The starting design is a nanobody that sits against a mostly helical face of its target, a DUF309 domain-containing protein from Nitratiruptoraceae. All structures and binding outcomes here are computed, and none has been checked by experiment.

Target: MKALQEFIDLIKKEQFYEAHEVLEEIWFPRRKSKDVYILVLKGFINASVALELRRLGRVENAKKVWQNYLKYKVLINECKEPFFERTAKFLDSCYDKYLS

Starting design: EVQLVESGGGLVQPGGSLRLSCAASGFTFSDHPMGWFRQAPGQEREFVAWISRSGRKTYYSDSAKGRFTISRDNAKNTVYLQMNSLKPEDTGVYFCAKGLSLALDNSPLASWGQGTQVTVSS

Numbering runs sequentially along each chain, without an antibody scheme, and changes are always in the binder. Its CDR3 lays L100, L102, A103 and L104 across target W27, F28, I45, V49, L53 and V65, while S101 hydrogen-bonds to target E24. From CDR2, R53 and K57 form salt bridges with target E18 and E25, respectively. Binder P33 rests on target Y17, and binder F47 and Y59 meet target F28. Each variant is built from and compared with the working design, the best so far.

What comes of L to M at position 100 and L to P at position 102?

Result: The variant is predicted to bind more weakly. M100 trades target L53 for Y17 and a backbone hydrogen bond to H20. P102 loses target F28 and the backbone hydrogen bond to E24. Proline has no backbone NH to donate, which may contribute.

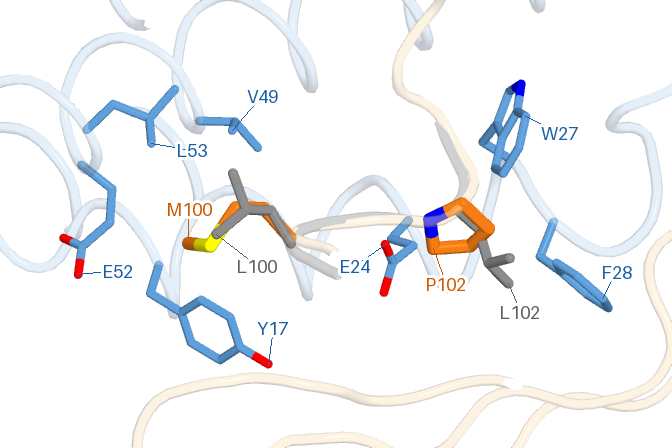
L to M at 100 and L to P at 102, with old side chains gray, new ones orange and target residues, including Y17, E24 and F28, blue. The close-ups each come from a single predicted structure, whose polar contacts are dashed; the text goes by what most predictions agree on, which may be fewer bonds.

How does the design fare with S to G at position 52 and D to L at position 105?

Result: It is predicted to bind more tightly, and both changes carry forward. Position 52 in CDR2 only grazes the target either way, and L105 gives up salt bridges to target K42 and K71 without replacing them. Any benefit may be indirect: binder R53 gains a backbone hydrogen bond to target Y17, and binder L104 reaches target N46.

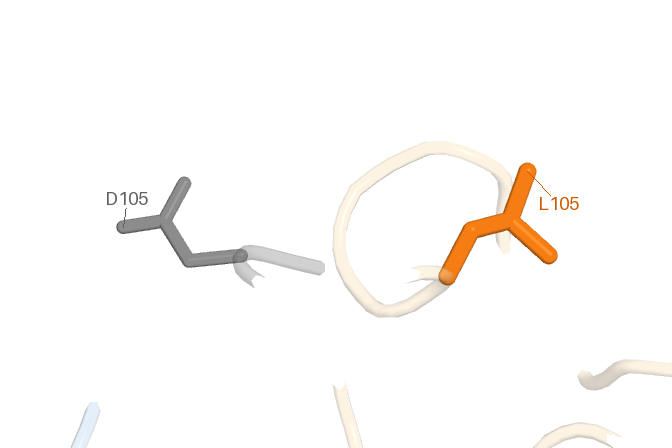
D to L at 105, with the old binder laid onto the new pose and no target residue near enough to draw.

What about Y to D at position 59 with S to T at position 101?

Result: Much weaker binding is predicted, and the binder cannot be placed reliably. Y59 had touched target E25 and F28, and S101 had hydrogen-bonded to target E24. Aspartate may be repelled by this acidic patch, while threonine's extra methyl may crowd the loop.

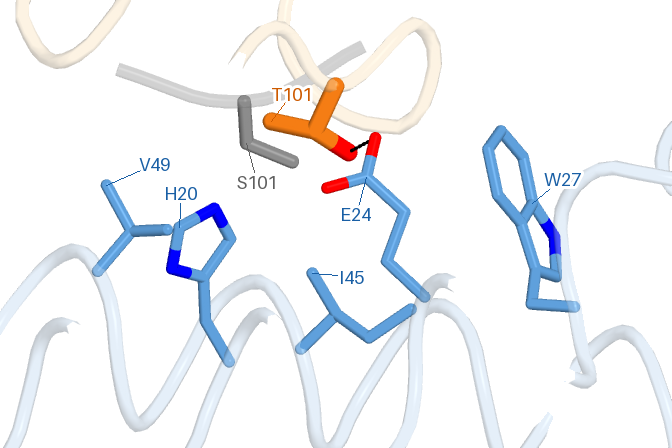
S to T at 101, near target H20, E24 and W27.

What follows from R to Q at position 53 and A to L at position 103?

Result: This pair is predicted to bind more weakly. Neutral Q53 holds target Y17 but loses the salt bridge to E18. L103 meets target W27, K42 and I45 as alanine did, yet binder S101 loses its bond to target E24, perhaps because the added bulk shifts CDR3.

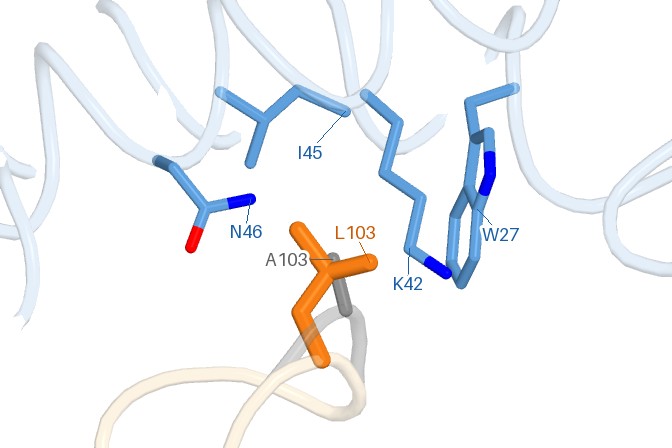
A to L at 103, among target W27, K42, I45 and N46.

How do L to H at position 102 and A to F at position 103 affect binding?

Result: The variant is predicted to bind far more weakly, with no dependable placement. Both original residues lay against target W27, so a polar histidine next to a bulky phenylalanine may fit that surface poorly.

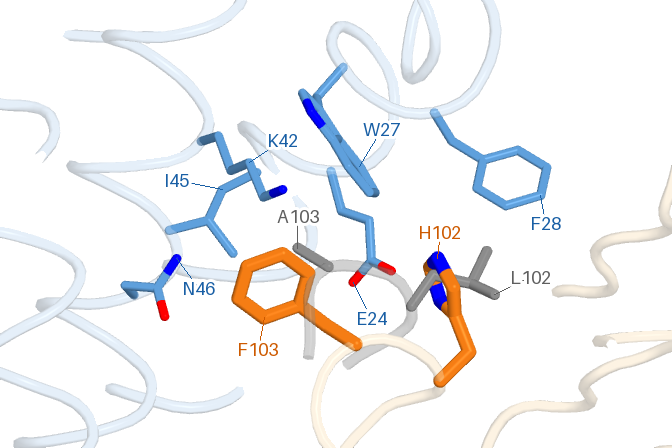
L to H at 102 and A to F at 103, near target W27, F28 and I45.

What happens with G to P at position 52 and Y to P at position 59?

Result: Predicted binding is much weaker. P52 remains marginal, and P59 keeps target F28 but loses E25. Binder R53 loses its backbone bond to target Y17, and binder R56 replaces K57 as the partner of target E25. Proline restricts the backbone, so these changes may distort CDR2.

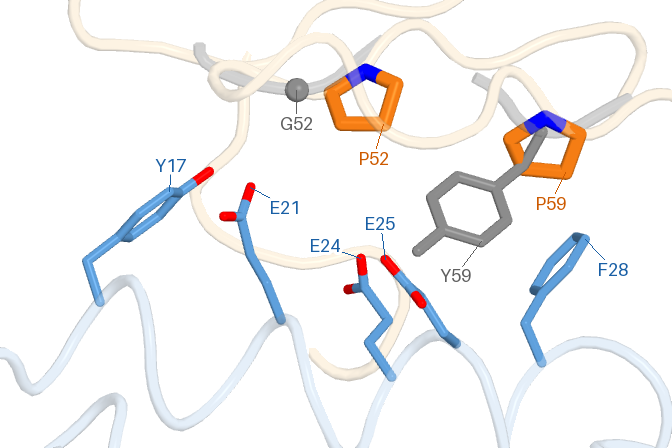
G to P at 52 and Y to P at 59, near target E21, E25 and F28.

What do Y to H at position 59 and L to G at position 109 do?

Result: The design is predicted to bind more weakly. H59 retains target F28 but not E25, and G109 only brushes target N61, which binder P108 now contacts. Both smaller residues plausibly cover less of the target.

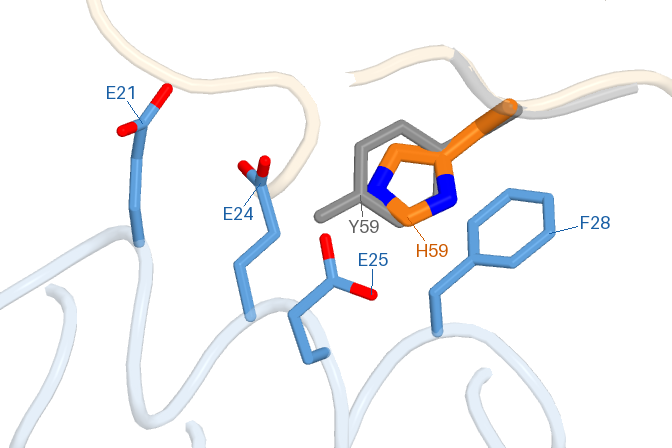
Y to H at 59, beside target E24, E25 and F28.

What about W to R at position 50 with A to N at position 103?

Result: Far weaker binding is predicted, and the binder's position becomes uncertain. W50 had only skimmed target E24, though it may support the binder's loops. Asparagine would put a polar amide where alanine's methyl met target W27, K42 and I45. Either change could be responsible.

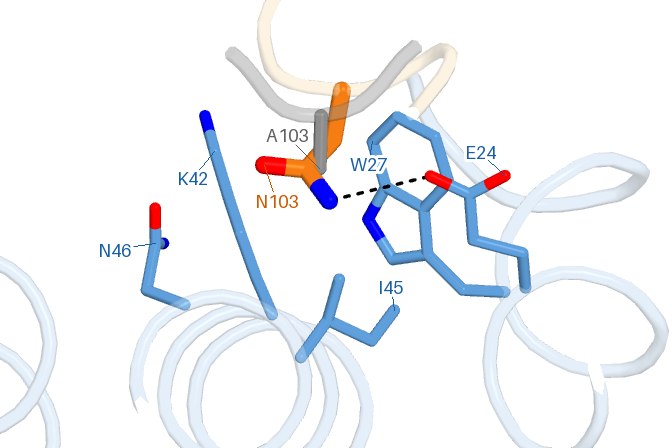
A to N at 103, near target W27, K42 and I45.

How does a variant with L to F at position 102 and A to W at position 103 compare?

Result: It is predicted to bind much more weakly. F102 reaches target R31 but loses the backbone bond to E24, and W103 exchanges target I45 for N46. Binder L104 also leaves target N46 and V65, suggesting that the large rings unseat the loop.

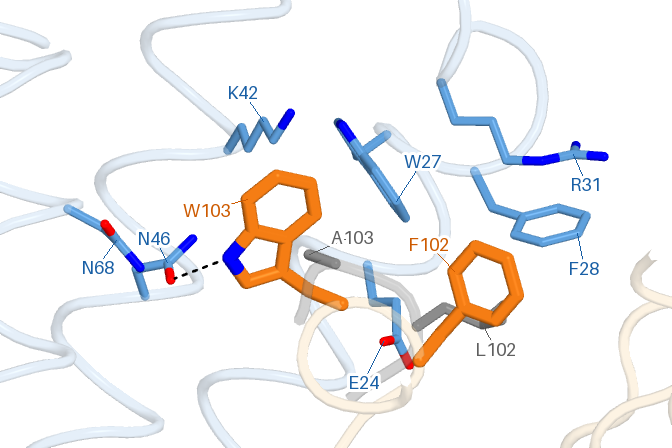
L to F at 102 and A to W at 103, near target W27, F28, R31 and K42.

What comes of P to S at position 33 and N to D at position 106?

Result: Tighter binding is predicted, and this becomes the working design. In CDR1, S33 hydrogen-bonds to target Y17, where proline simply rested. D106 forms a salt bridge with target K42, where asparagine had no lasting contact. Binder L100 and S101 also settle against target Y17 and H20, respectively. Either new polar pairing could help.

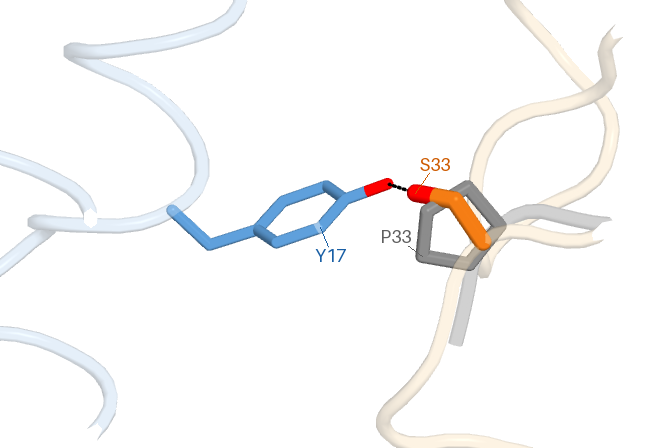
P to S at 33, beside target Y17.

What happens with D to I at position 31 and R to I at position 53?

Result: The variant is predicted to bind more weakly. Position 31 touches target L56 either way. I53 keeps target Y17 but cannot make arginine's salt bridges, which in the working design reach target E18 and E52. That loss is a likely cost.

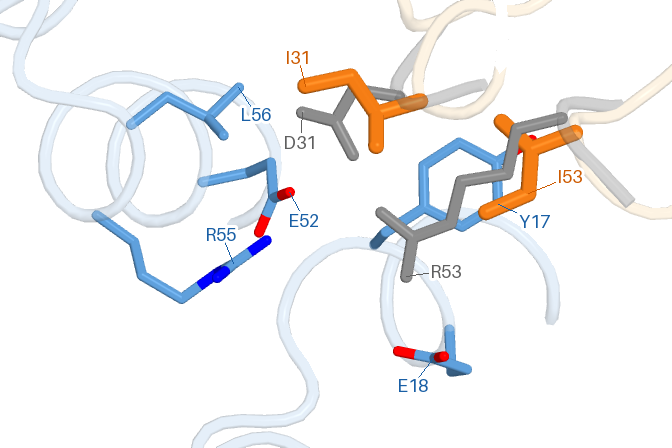
D to I at 31 and R to I at 53, near target Y17, E18, E52 and L56.

How do S to M at position 33 and Y to N at position 59 fare?

Result: Together they give much weaker predicted binding. M33 touches target Y17 without serine's hydrogen bond. N59 makes no lasting contact where tyrosine spanned target E24, E25 and F28. The binder appears to loosen in both places.

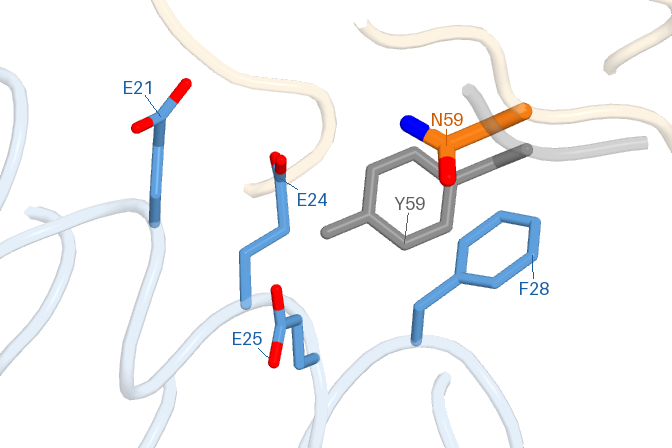
Y to N at 59, near target E24, E25 and F28.

What about W to N at position 50 with L to Y at position 109?

Result: This variant is predicted to bind more weakly. N50 loses a glancing contact with target E24, while Y109 keeps target N61 and swaps V65 for L53. The bond from binder S33 to target Y17 also disappears, possibly because tryptophan had supported its neighbors.

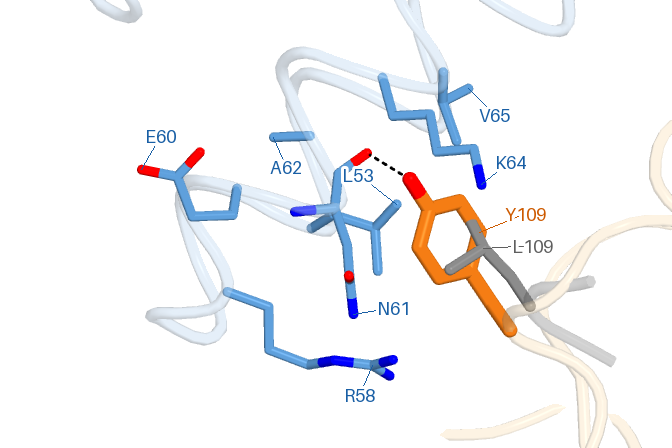
L to Y at 109, near target L53, N61 and V65.

What follows from Y to N at position 59 and L to F at position 100?

Result: Predicted binding weakens. F100 preserves leucine's contacts and adds target L56, whereas N59 keeps only target F28. The contacts point toward position 59, although the effect of F100 alone is unknown.

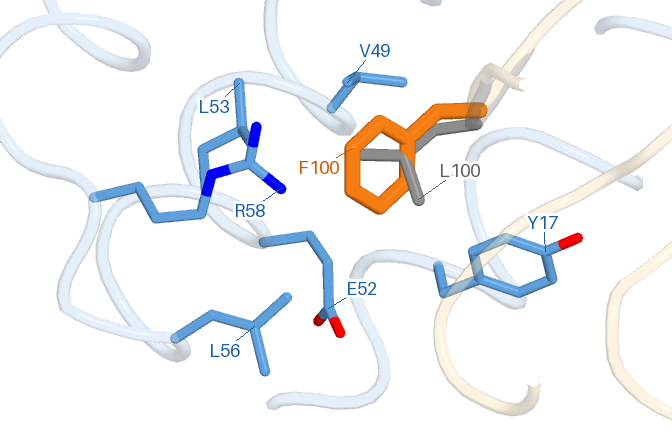
L to F at 100, among target Y17, V49, L53 and L56.

What do Y to I at position 59 and A to V at position 103 do?

Result: The binder is predicted to bind more weakly. I59 holds target F28 but loses E24 and E25. V103 adds target K42 and N46, yet binder L102 leaves target W27 and binder L100 loses its backbone bond to target H20. Even valine may be large enough to displace its neighbors.

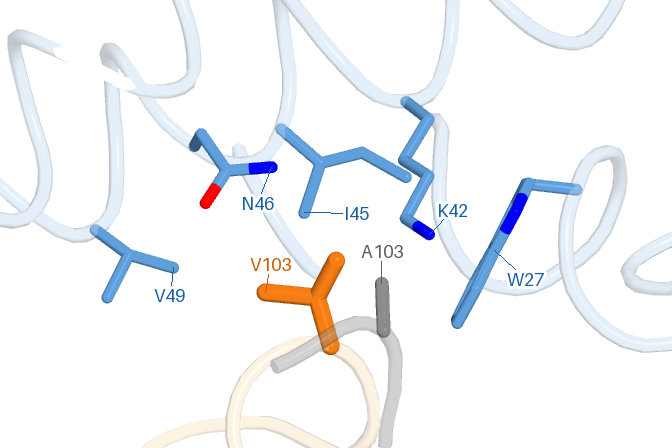
A to V at 103, among target W27, K42, I45 and N46.

How does D to I at position 31 work alongside R to F at position 53?

Result: The variant is predicted to bind far more weakly. I31 still touches target L56, and F53 keeps target Y17 while forfeiting the salt bridges to E18 and E52. Only position 53 differs from the earlier I31 variant, so phenylalanine fares worse than isoleucine here. The contacts do not clearly explain why.

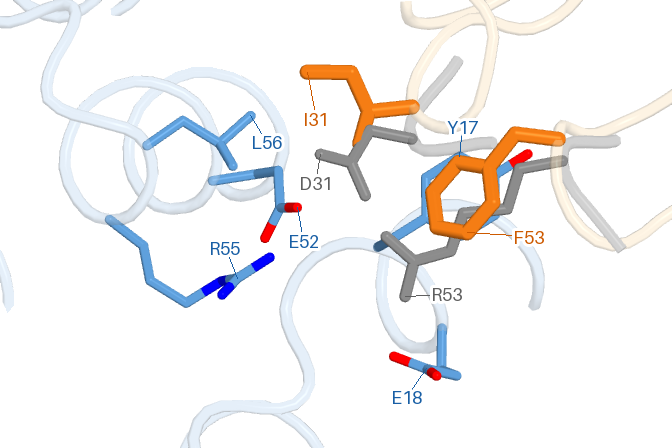
D to I at 31 and R to F at 53, near target Y17, E18, E52 and L56.

What happens with H to Y at position 32 and L to I at position 105?

Result: The design is predicted to bind more tightly, and both changes are kept. Y32 lightly touches target L56 as well as R58, which histidine also grazed. Position 105 still has no lasting contact. Binder L100 gains target E52 while binder L109 loses target V65, small shifts that leave the improvement unexplained.

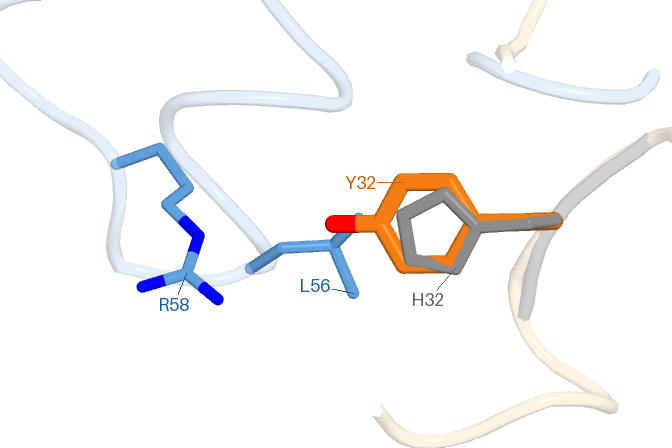
H to Y at 32, near target L56 and R58.

What comes of Y to A at position 59 and L to D at position 102?

Result: Much weaker binding is predicted, and no trustworthy arrangement emerges. Y59 and L102 had both covered target F28. Alanine probably falls short of it, and aspartate would bring a charge to the aromatic surface of target W27 and F28.

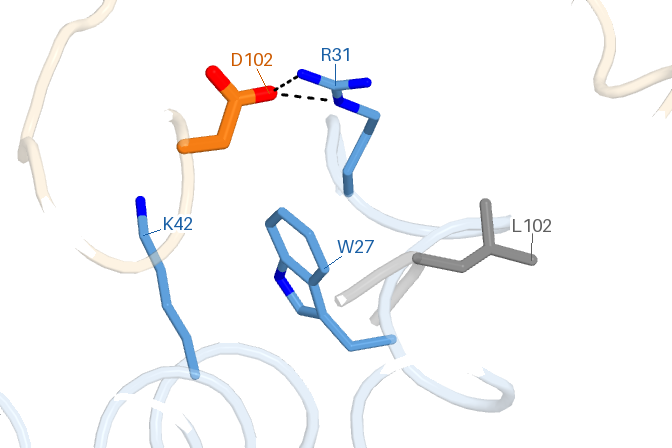
L to D at 102, with the old binder laid onto the new pose, near target W27, R31 and K42.

How do K to T at position 57 and A to V at position 110 affect binding?

Result: The variant is predicted to bind about as tightly, and the working design stays as it is. T57 exchanges the salt bridge with target E25 for a hydrogen bond to E21, which may compensate. Position 110 has no persistent contact either way.

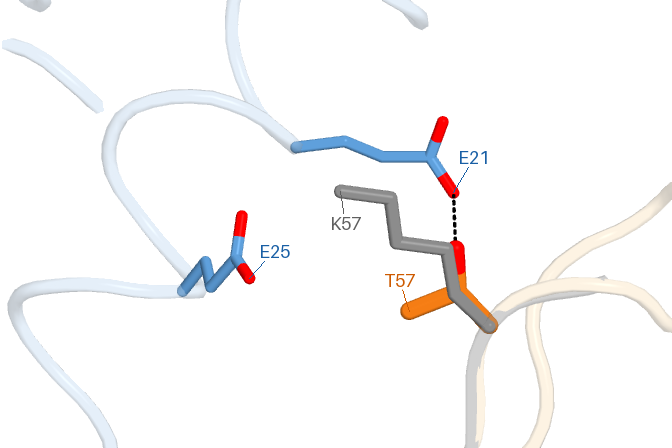
K to T at 57, near target E21 and E25.

The best design overall carries H to Y at position 32, P to S at position 33, S to G at position 52, D to I at position 105 and N to D at position 106. It is predicted to bind far more tightly than the start, with a confidently modelled interface.

Final design: EVQLVESGGGLVQPGGSLRLSCAASGFTFSDYSMGWFRQAPGQEREFVAWIGRSGRKTYYSDSAKGRFTISRDNAKNTVYLQMNSLKPEDTGVYFCAKGLSLALIDSPLASWGQGTQVTVSS

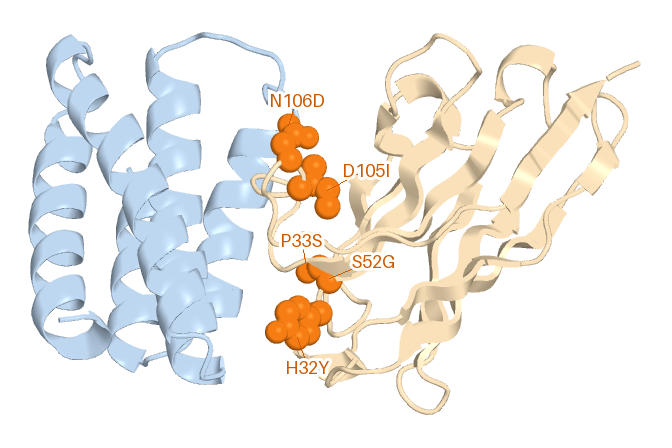
The final complex, with the target pale blue, the binder pale orange and side chains that differ from the start as orange spheres.

Because changes come in pairs, preferences at single positions are inferences. The predictions favor a largely nonpolar CDR3 center: L100 against target Y17, V49 and L53, L102 against target W27 and F28, a small A103 beside target W27 and I45, and L104 against target V49 and V65. Binder S101 and the backbone at 102 tie this stretch to target E24.

Around that center, they favor binder R53 for target E18 and E52, binder Y59 to span target E24, E25 and F28, and a small hydrogen-bonding residue at 33 for target Y17. Position 57 appears to accept lysine or threonine. Binder Y32, G52, I105 and D106 accompany predicted gains, though none is a firm contact in the final interface. The predictions argue against enlarging position 103, putting proline, charge or rings at 102, removing the charge at 53, or replacing the binder's W50 or Y59.